The starting design is a 71-residue minibinder with three helices, and it lays the first two against its target, a four helix bundle protein from Candidatus Peregrinibacteria. Nothing here is measured: every structure and every effect on binding is a prediction.

Target: MTQNIIQDKSYTFGLQMVHLCRNIAEKNKEYILTRQLMKSGTSIGANVQEASEAQSRKDFISKLSISLKETKETEYWLRLIRDSNLASTPIMNGHIDLCNELKYLLIASIKTAKNNNK

Starting binder: DEEEEFEDMMLRRLRYLRRRAEASGGDEEELRSIRSDLESLAILQRHFGDEDDEQSKEIKALLREVKRKLS

The predicted pose of the binder on its target:
Amino acid sequence: MTQNIIQDKSYTFGLQMVHLCRNIAEKNKEYILTRQLMKSGTSIGANVQEASEAQSRKDFISKLSISLKETKETEYWLRLIRDSNLASTPIMNGHIDLCNELKYLLIASIKTAKNNNK
Amino acid sequence: DEEEEFEDMMLRRLRYLRRRAEASGGDEEELRSIRSDLESLAILQRHFGDEDDEQSKEIKALLREVKRKLS
Repeated sequence: MTQNIIQDKSYTFGLQMVHLCRNIAEKNKEYILTRQLMKSGTSIGANVQEASEAQSRKDFISKLSISLKETKETEYWLRLIRDSNLASTPIMNGHIDLCNELKYLLIASIKTAKNNNK
Repeated sequence: DEEEEFEDMMLRRLRYLRRRAEASGGDEEELRSIRSDLESLAILQRHFGDEDDEQSKEIKALLREVKRKLS
């Protein structure tokens, strides 16, 4: 149940990052920060998908931990874009909130997997 | 401070979802999207929040309202 929510939200978030990055690149002719955001933002869902195919709890935790690292990197790029005024602050704060929601979901899932581990 | 950051995020997300629900006008696709987002917040509140606080009560109340509109 929780893993399905993480899979769905991380995919939707990745799609939102594709659209955001495309919009910023077109409007500002900025391609360096947007490439970084695109890469990290879409990697979250890719690693969540790999976790869903894990064949051990240890592998599952490892893949989700990579997603968590990508989520933290993505937050950094979102804040940098916001603070450099490449997109409106309310729009960027919305994306940062969704990114942080994913962060907390991943933390919760990793903690649960570790606590159930023998 | 991460606890304050979590609580602020939850407050902003819940306020936004309340506004979306009020504006939905019975649109089933929008209501299903709101329900999914509320279920995510309920998971977070269970793991990181206080079960008896006002946010927990608001999440449950808004979920009931959205589910009723979808039935």

The binder's F6, M9, L44 and F48 gather around the target's Y104. Beside this largely hydrophobic patch, the binder's R12, R13 and D37 form salt bridges with the target's D97, E101 and K9, respectively. Mutations always refer to the binder, and each mutant is built on and compared with the running best, initially the starting design.

## Mutant 1

Problem: Would you expect E2R+F6Y+R13H to hurt how this binder sticks to the target? E2 grazes the target's Y104 and F6 rests against it. R13 pairs with the target's E101, touches L98 and lies near the like-charged K9.

Solution: Yes, it's predicted to hurt badly. The new R2 and Y6 meet the target much as before, but H13 shifts to the target's D97 and hydrogen-bonds to its backbone. Histidine is shorter than arginine and mostly neutral, so the lost salt bridge is a plausible cause, though it is not tested alone.

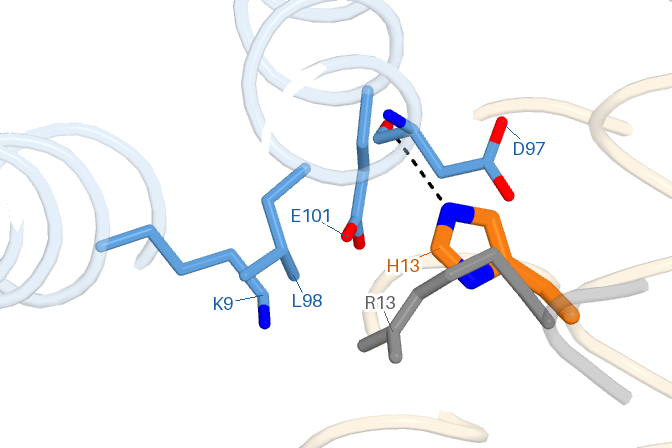
R13H beside target K9, D97, L98 and E101, with the old side chain in gray, the new one in orange and target residues in blue. Each close-up shows one of several predicted models, with close polar atoms joined by dashes; some don't hold up in repeat predictions, and the text doesn't count them.

## Mutant 2

Problem: Is F6L+R13Y+S40T worth synthesizing if you want a design predicted to bind more tightly? F6 contacts the target's Y104, while R13 and S40 both engage its E101, by a salt bridge and a hydrogen bond.

Solution: No, it is predicted to bind far worse. It has no reliable modelled position on the target, so there are no new contacts to read. Tyrosine cannot replace arginine's charge, and leucine removes an aromatic ring; either could contribute.

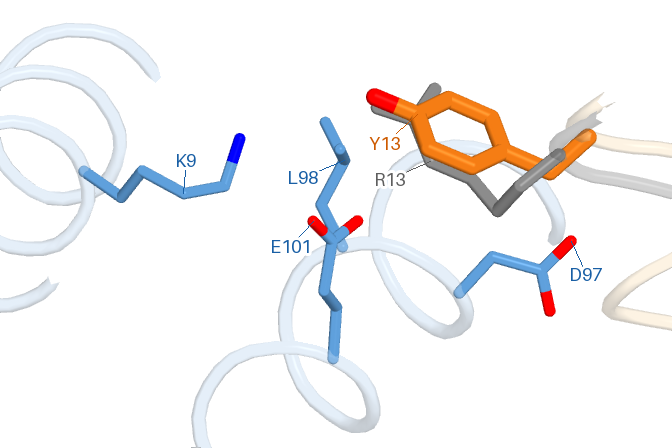
R13Y laid onto the earlier design's pose, with target K9, D97, L98 and E101.

## Mutant 3

Problem: If E5H+R13H+I43M+L44N were made, would you expect a stronger or weaker binder? E5 and R13 pair with the target's R79 and E101. I43 touches target T2, I5 and L105, and L44 covers target E101, Y104 and L105.

Solution: Much weaker, by prediction, and no convincing complex emerges. Giving up two charged partners while putting a polar asparagine into the hydrophobic patch may remove too much at once.

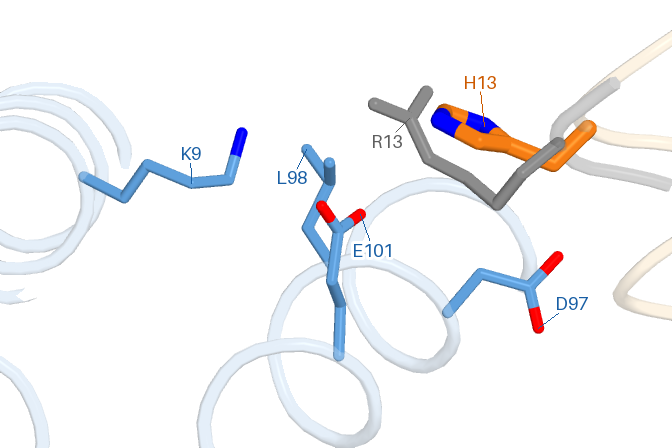
R13H superposed on the earlier design's pose, with target K9, D97, L98 and E101.

## Mutant 4

Problem: Would E2R+L41R+I43V hurt modelled binding? E2 and L41 only brush the target's Y104 and E101, respectively, while I43 lies against its T2, I5 and L105.

Solution: Yes, the predicted loss is large. R41 forms a salt bridge with the target's E101, and the binder's R13 loses its own. R2 sits near the target's positive K103, and the smaller V43 keeps only target L105. Competition between arginines, repulsion and thinner packing could all play a part.

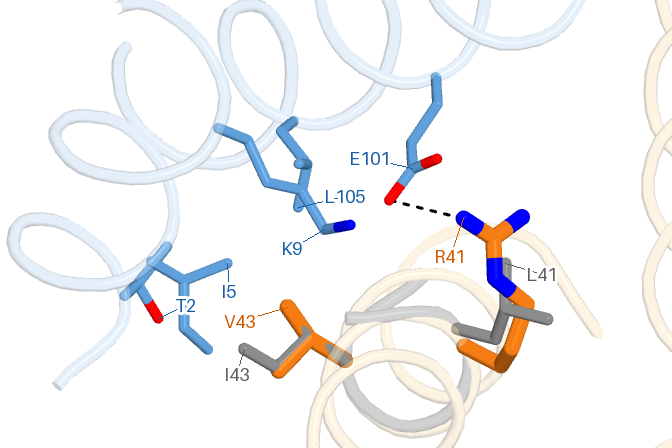
I43V and L41R with target T2, I5, K9, E101 and L105.

## Mutant 5

Problem: Is E2P worth making, judged by its predicted binding? E2, at the start of helix 1, makes only glancing contact with the target's Y104.

Solution: Probably not; predicted binding looks unchanged, and the starting design remains the running best. P2 grazes the same tyrosine. Proline is often tolerated in a helix's first turn, where its missing backbone NH matters little.

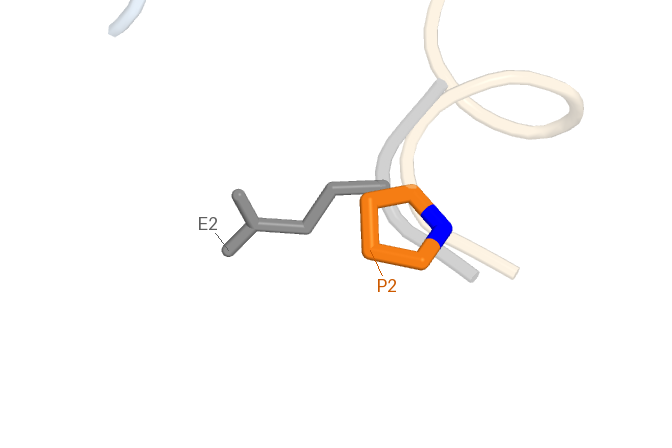
E2P, with no target residue close enough to be drawn.

## Mutant 6

Problem: Would you predict E3Q+M9F+K67R to be a stronger or weaker binder? M9, in helix 1, lies against the target's D97, N100, E101 and Y104. E3 and K67 have no lasting contact with the target.

Solution: Stronger, as modelled, and all three mutations enter the running best. F9 touches the same residues, and its rigid ring may fill the space beside the target's tyrosine better than flexible methionine. The gain comes despite some lost contacts, including the salt bridge from binder E5 to target R79. This mutant alone cannot tell us which mutation is responsible.

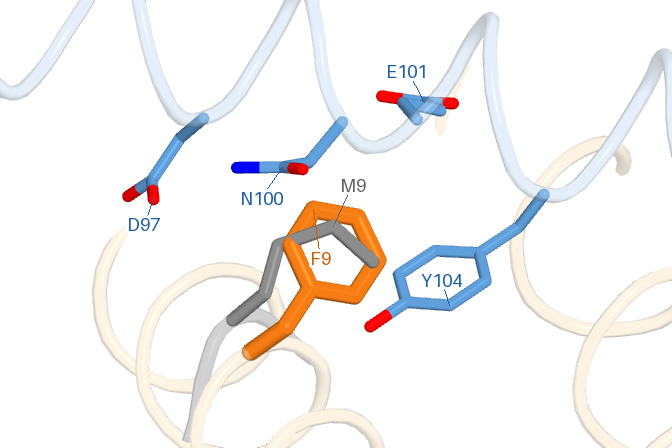
M9F with target D97, N100, E101 and Y104.

## Mutant 7

Problem: Would F6L+S40K+H47S loosen the binder's predicted hold? F6 touches the target's Y104. In helix 2, S40 sits against target K9 and hydrogen-bonds to target E101, and H47 rests on target A108.

Solution: Yes, it's expected to hurt severely, and the binder can no longer be placed with confidence. A long, positive lysine may crowd and repel the target's K9, while the other two mutations take rings out of the interface.

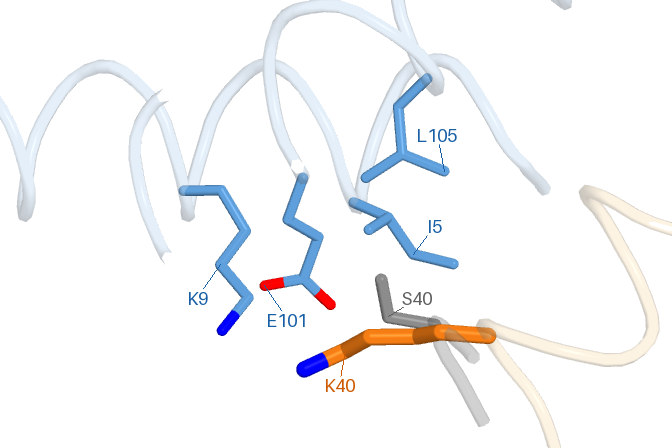
S40K with target I5, K9, E101 and L105.

## Mutant 8

Problem: Is L17I worth synthesizing if you go by computed binding strength? L17 lies in helix 1 and makes no regular contact with the target.

Solution: Yes, likely worth it: predicted binding improves, and L17I joins the running best. I17 does not engage the target either, so the contacts do not explain the gain.

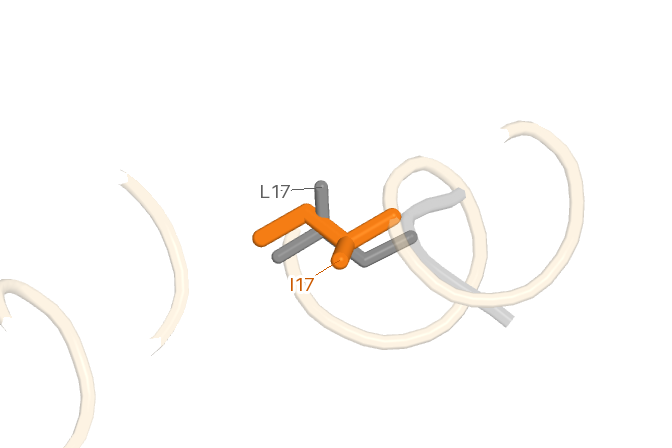
L17I, with no target residue near enough to show.

## Mutant 9

Problem: If D1S+M10A+L38A+S56G were made, would the predicted binding be stronger or weaker? D1 is at the binder's N-terminus, and the others lie in helices 1, 2 and 3. None consistently touches the target.

Solution: Stronger, in the prediction, so all four are carried forward. The new residues also stay off the target. The binder's L44 gains packing against target E101, while the binder's D37 comes close to that same negative charge. Smaller side chains might let the helices settle differently, but the contacts give no clear explanation.

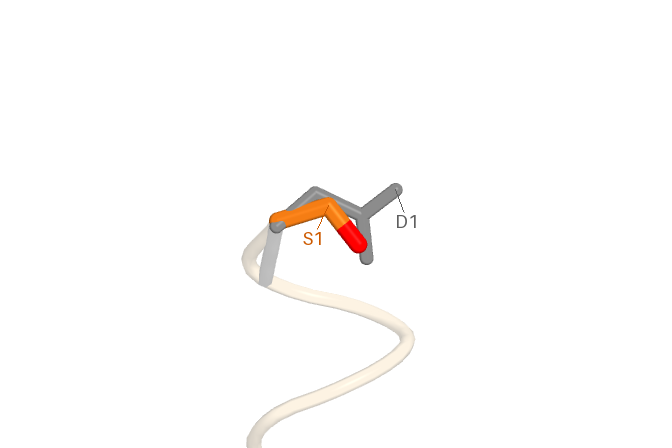
D1S, with no target residue within drawing range.

## Mutant 10

Problem: Would R12N+S40Y+L44Y+H47W hurt computed binding? R12 pairs with the target's D97. Along helix 2, S40 meets target K9 and E101, L44 meets target E101, Y104 and L105, and H47 meets target A108.

Solution: Yes, it's predicted to hurt greatly, leaving no dependable bound arrangement. Three larger aromatic side chains on one helix face may hold it away from the target, and asparagine cannot supply the salt bridge.

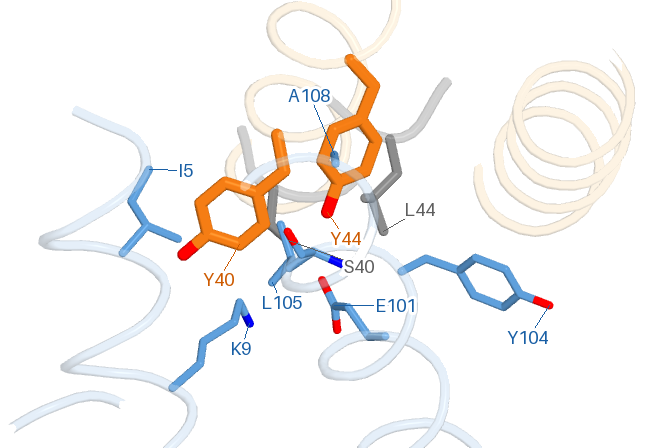
S40Y and L44Y with target I5, K9, E101, Y104, L105 and A108.

## Mutant 11

Problem: Is F6Y+S36T+D37V+L44V worth making if you want to raise the predicted affinity? S36 skims the target's K9 and D37 forms a salt bridge with it. F6 and L44 both touch target Y104, with L44 also reaching E101 and L105.

Solution: No, it is expected to bind much worse. Y6 keeps its contact and T36 gains a hydrogen bond to target K9. However, V37 gives up the salt bridge and lies against target E101, which the shorter V44 no longer reaches. The new hydrogen bond apparently fails to make up for the other changes.

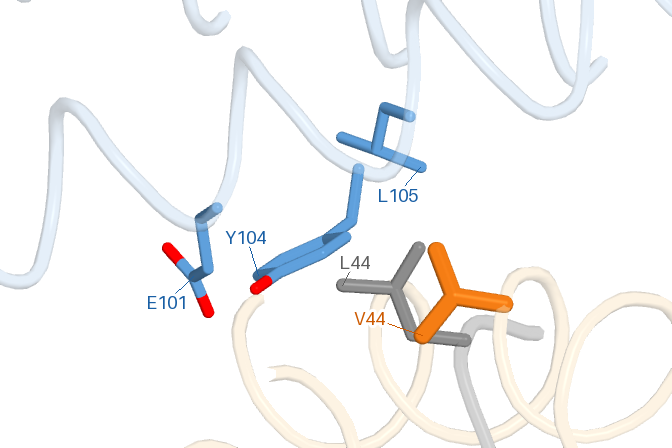
L44V with target E101, Y104 and L105.

## Mutant 12

Problem: Is S36E+D37S+L44F+F48W expected to make a stronger or weaker binder? S36 and D37 face the target's K9. L44 covers target E101, Y104 and L105, and F48 covers target Y104, I107 and A108.

Solution: Weaker, as computed. F44 retains only target Y104, and W48 merely brushes target I107, A108 and K111. E36 makes only light contacts, and S37 hydrogen-bonds to target E101 while the binder's S40 stops doing so. The bigger rings seem to fit less closely, and a new salt bridge from binder R13 to target D97 does not rescue the mutant.

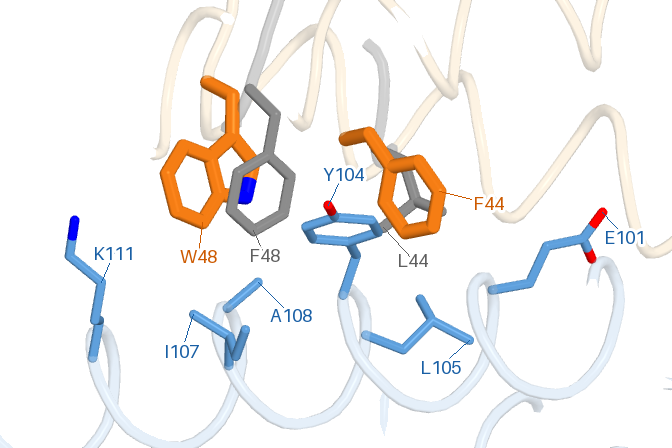
L44F and F48W with target E101, Y104, L105, I107, A108 and K111.

## Mutant 13

Problem: Would you expect F9M to hurt how the binder sticks? It restores the original methionine where F9 lies against the target's D97, N100, E101 and Y104.

Solution: Yes, it's predicted to hurt, so F9 stays. M9 reaches the same target residues, which suggests that the ring's shape and rigidity make the difference. Because this mutation is made alone, it supports a role for M9F in mutant 6.

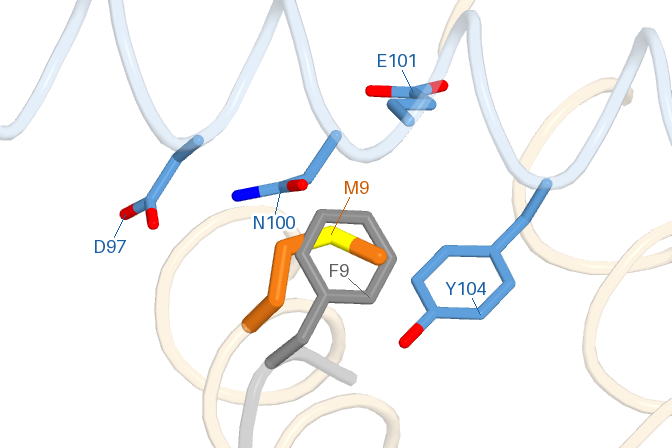
F9M with target D97, N100, E101 and Y104.

## Mutant 14

Problem: Is I43F+E58K+V66A worth synthesizing if your goal is a gain in predicted binding? In the running best, I43 only grazes the target's T2 and I5. E58 and V66, in helix 3, are outside the interface.

Solution: No, predicted binding is worse. F43 settles against target T2, L105 and A108, but the binder's F9 loses its packing with target D97, and L44 with target E101. Bulk at the edge may disturb the central fit, although the helix 3 mutations could also affect the binder's fold.

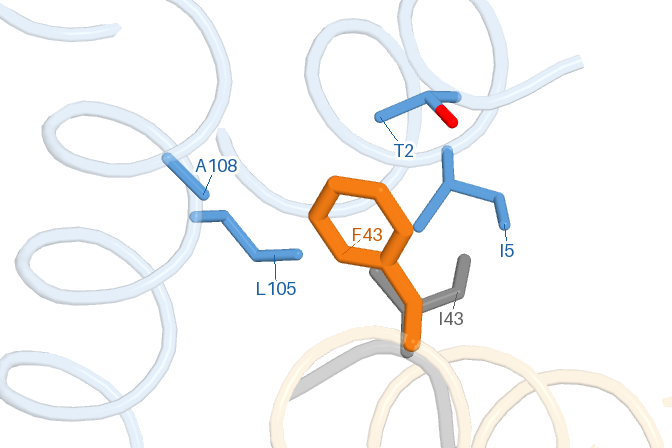
I43F with target T2, I5, L105 and A108.

## Mutant 15

Problem: With F9R+S40N+I43V, would you expect the binder to be stronger or weaker? F9 sits among the target's D97, N100, E101 and Y104. S40 hydrogen-bonds to target E101, and I43 lightly touches target T2 and I5.

Solution: Far weaker, by prediction, with no trustworthy placement on the target. Arginine might look attractive beside two acidic residues, but this spot may need a hydrophobic ring more than another charge. The accompanying mutations leave that uncertain.

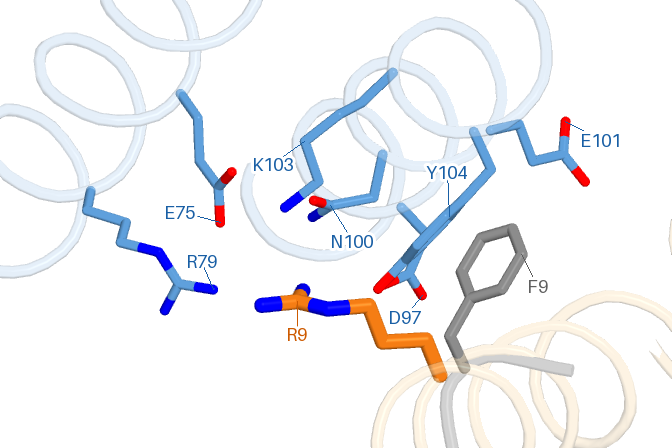
F9R with target E75, R79, D97, N100, E101, K103 and Y104.

## Mutant 16

Problem: Would R18Q+E28R+S40T hurt modelled binding? R18 and E28 have no persistent target contacts, while S40 touches the target's K9 and hydrogen-bonds to its E101.

Solution: No, likely no real effect on predicted binding, and the running best is unchanged. T40 lacks the hydrogen bond but nestles against target I5, K9, E101 and L105, while the binder's L44 loses its packing with E101. Threonine's extra methyl group may roughly repay those losses. This also makes S40T a less likely cause of the decline in mutant 2.

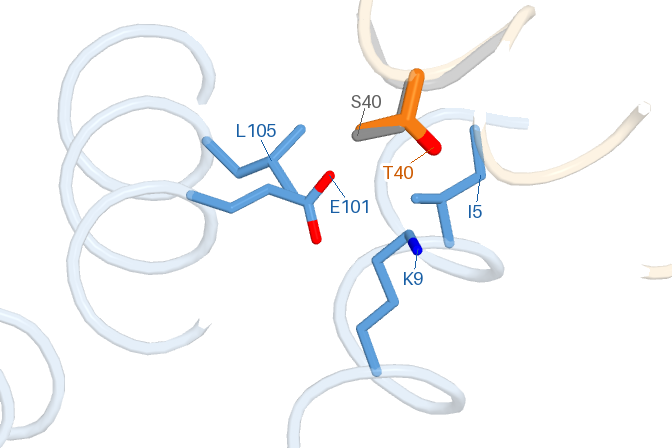
S40T with target I5, K9, E101 and L105.

## Mutant 17

Problem: Is F9H+S40N+L44I+F48Y worth making if the goal is a design predicted to hold on more tightly? F9, L44 and F48 surround the target's Y104, and S40 hydrogen-bonds to its E101.

Solution: No, it is predicted to bind far worse, and its position on the target is unresolved. Histidine and tyrosine add polarity to the hydrophobic patch, isoleucine changes its shape, and asparagine needs more room than serine. Any of these could spoil the fit.

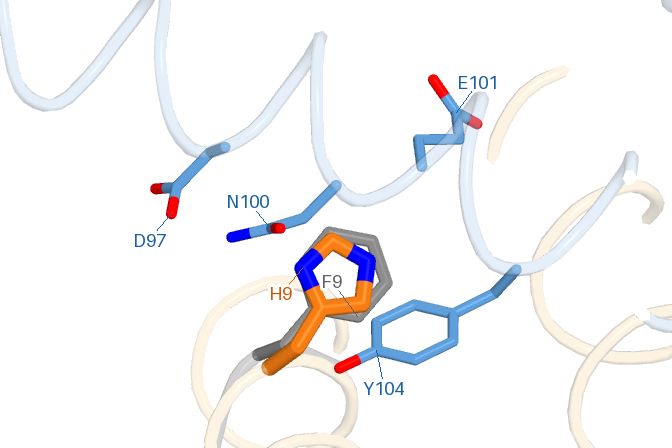
F9H with target D97, N100, E101 and Y104.

## What the target wants

The overall best is mutant 9, which carries D1S+E3Q+M9F+M10A+L17I+L38A+S56G+K67R relative to the starting design and is predicted to bind far better.

Final binder: SEQEEFEDFALRRLRYIRRRAEASGGDEEELRSIRSDAESLAILQRHFGDEDDEQGKEIKALLREVRRKLS

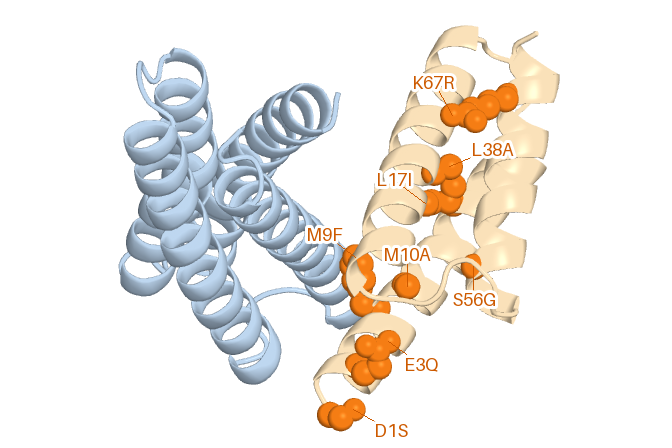
The whole final complex, with the target in pale blue, the binder in pale orange and side chains that differ from the start as orange spheres.

The predictions favor a hydrophobic cluster around the target's Y104, made of the binder's F6, F9, L44 and F48, with H47 resting on target A108 alongside. Phenylalanine over methionine at position 9 is the clearest interface preference. Away from the target, isoleucine is favored over leucine at binder position 17, for reasons the contacts do not reveal.

They also favor keeping complementary charges: binder R12 with target D97, binder R13 with target E101, and binder D37 with target K9. Binder position 40 suits a small hydroxyl-bearing side chain, either serine or threonine.

The warnings come from combined mutations, so they are less certain for any one residue. The predictions favor designs that avoid removing those salt bridges, adding an arginine that competes for the target's E101, putting polar residues at binder positions 9 or 44, or adding much bulk at 40, 43, 44, 47 and 48 along the binding face of helix 2.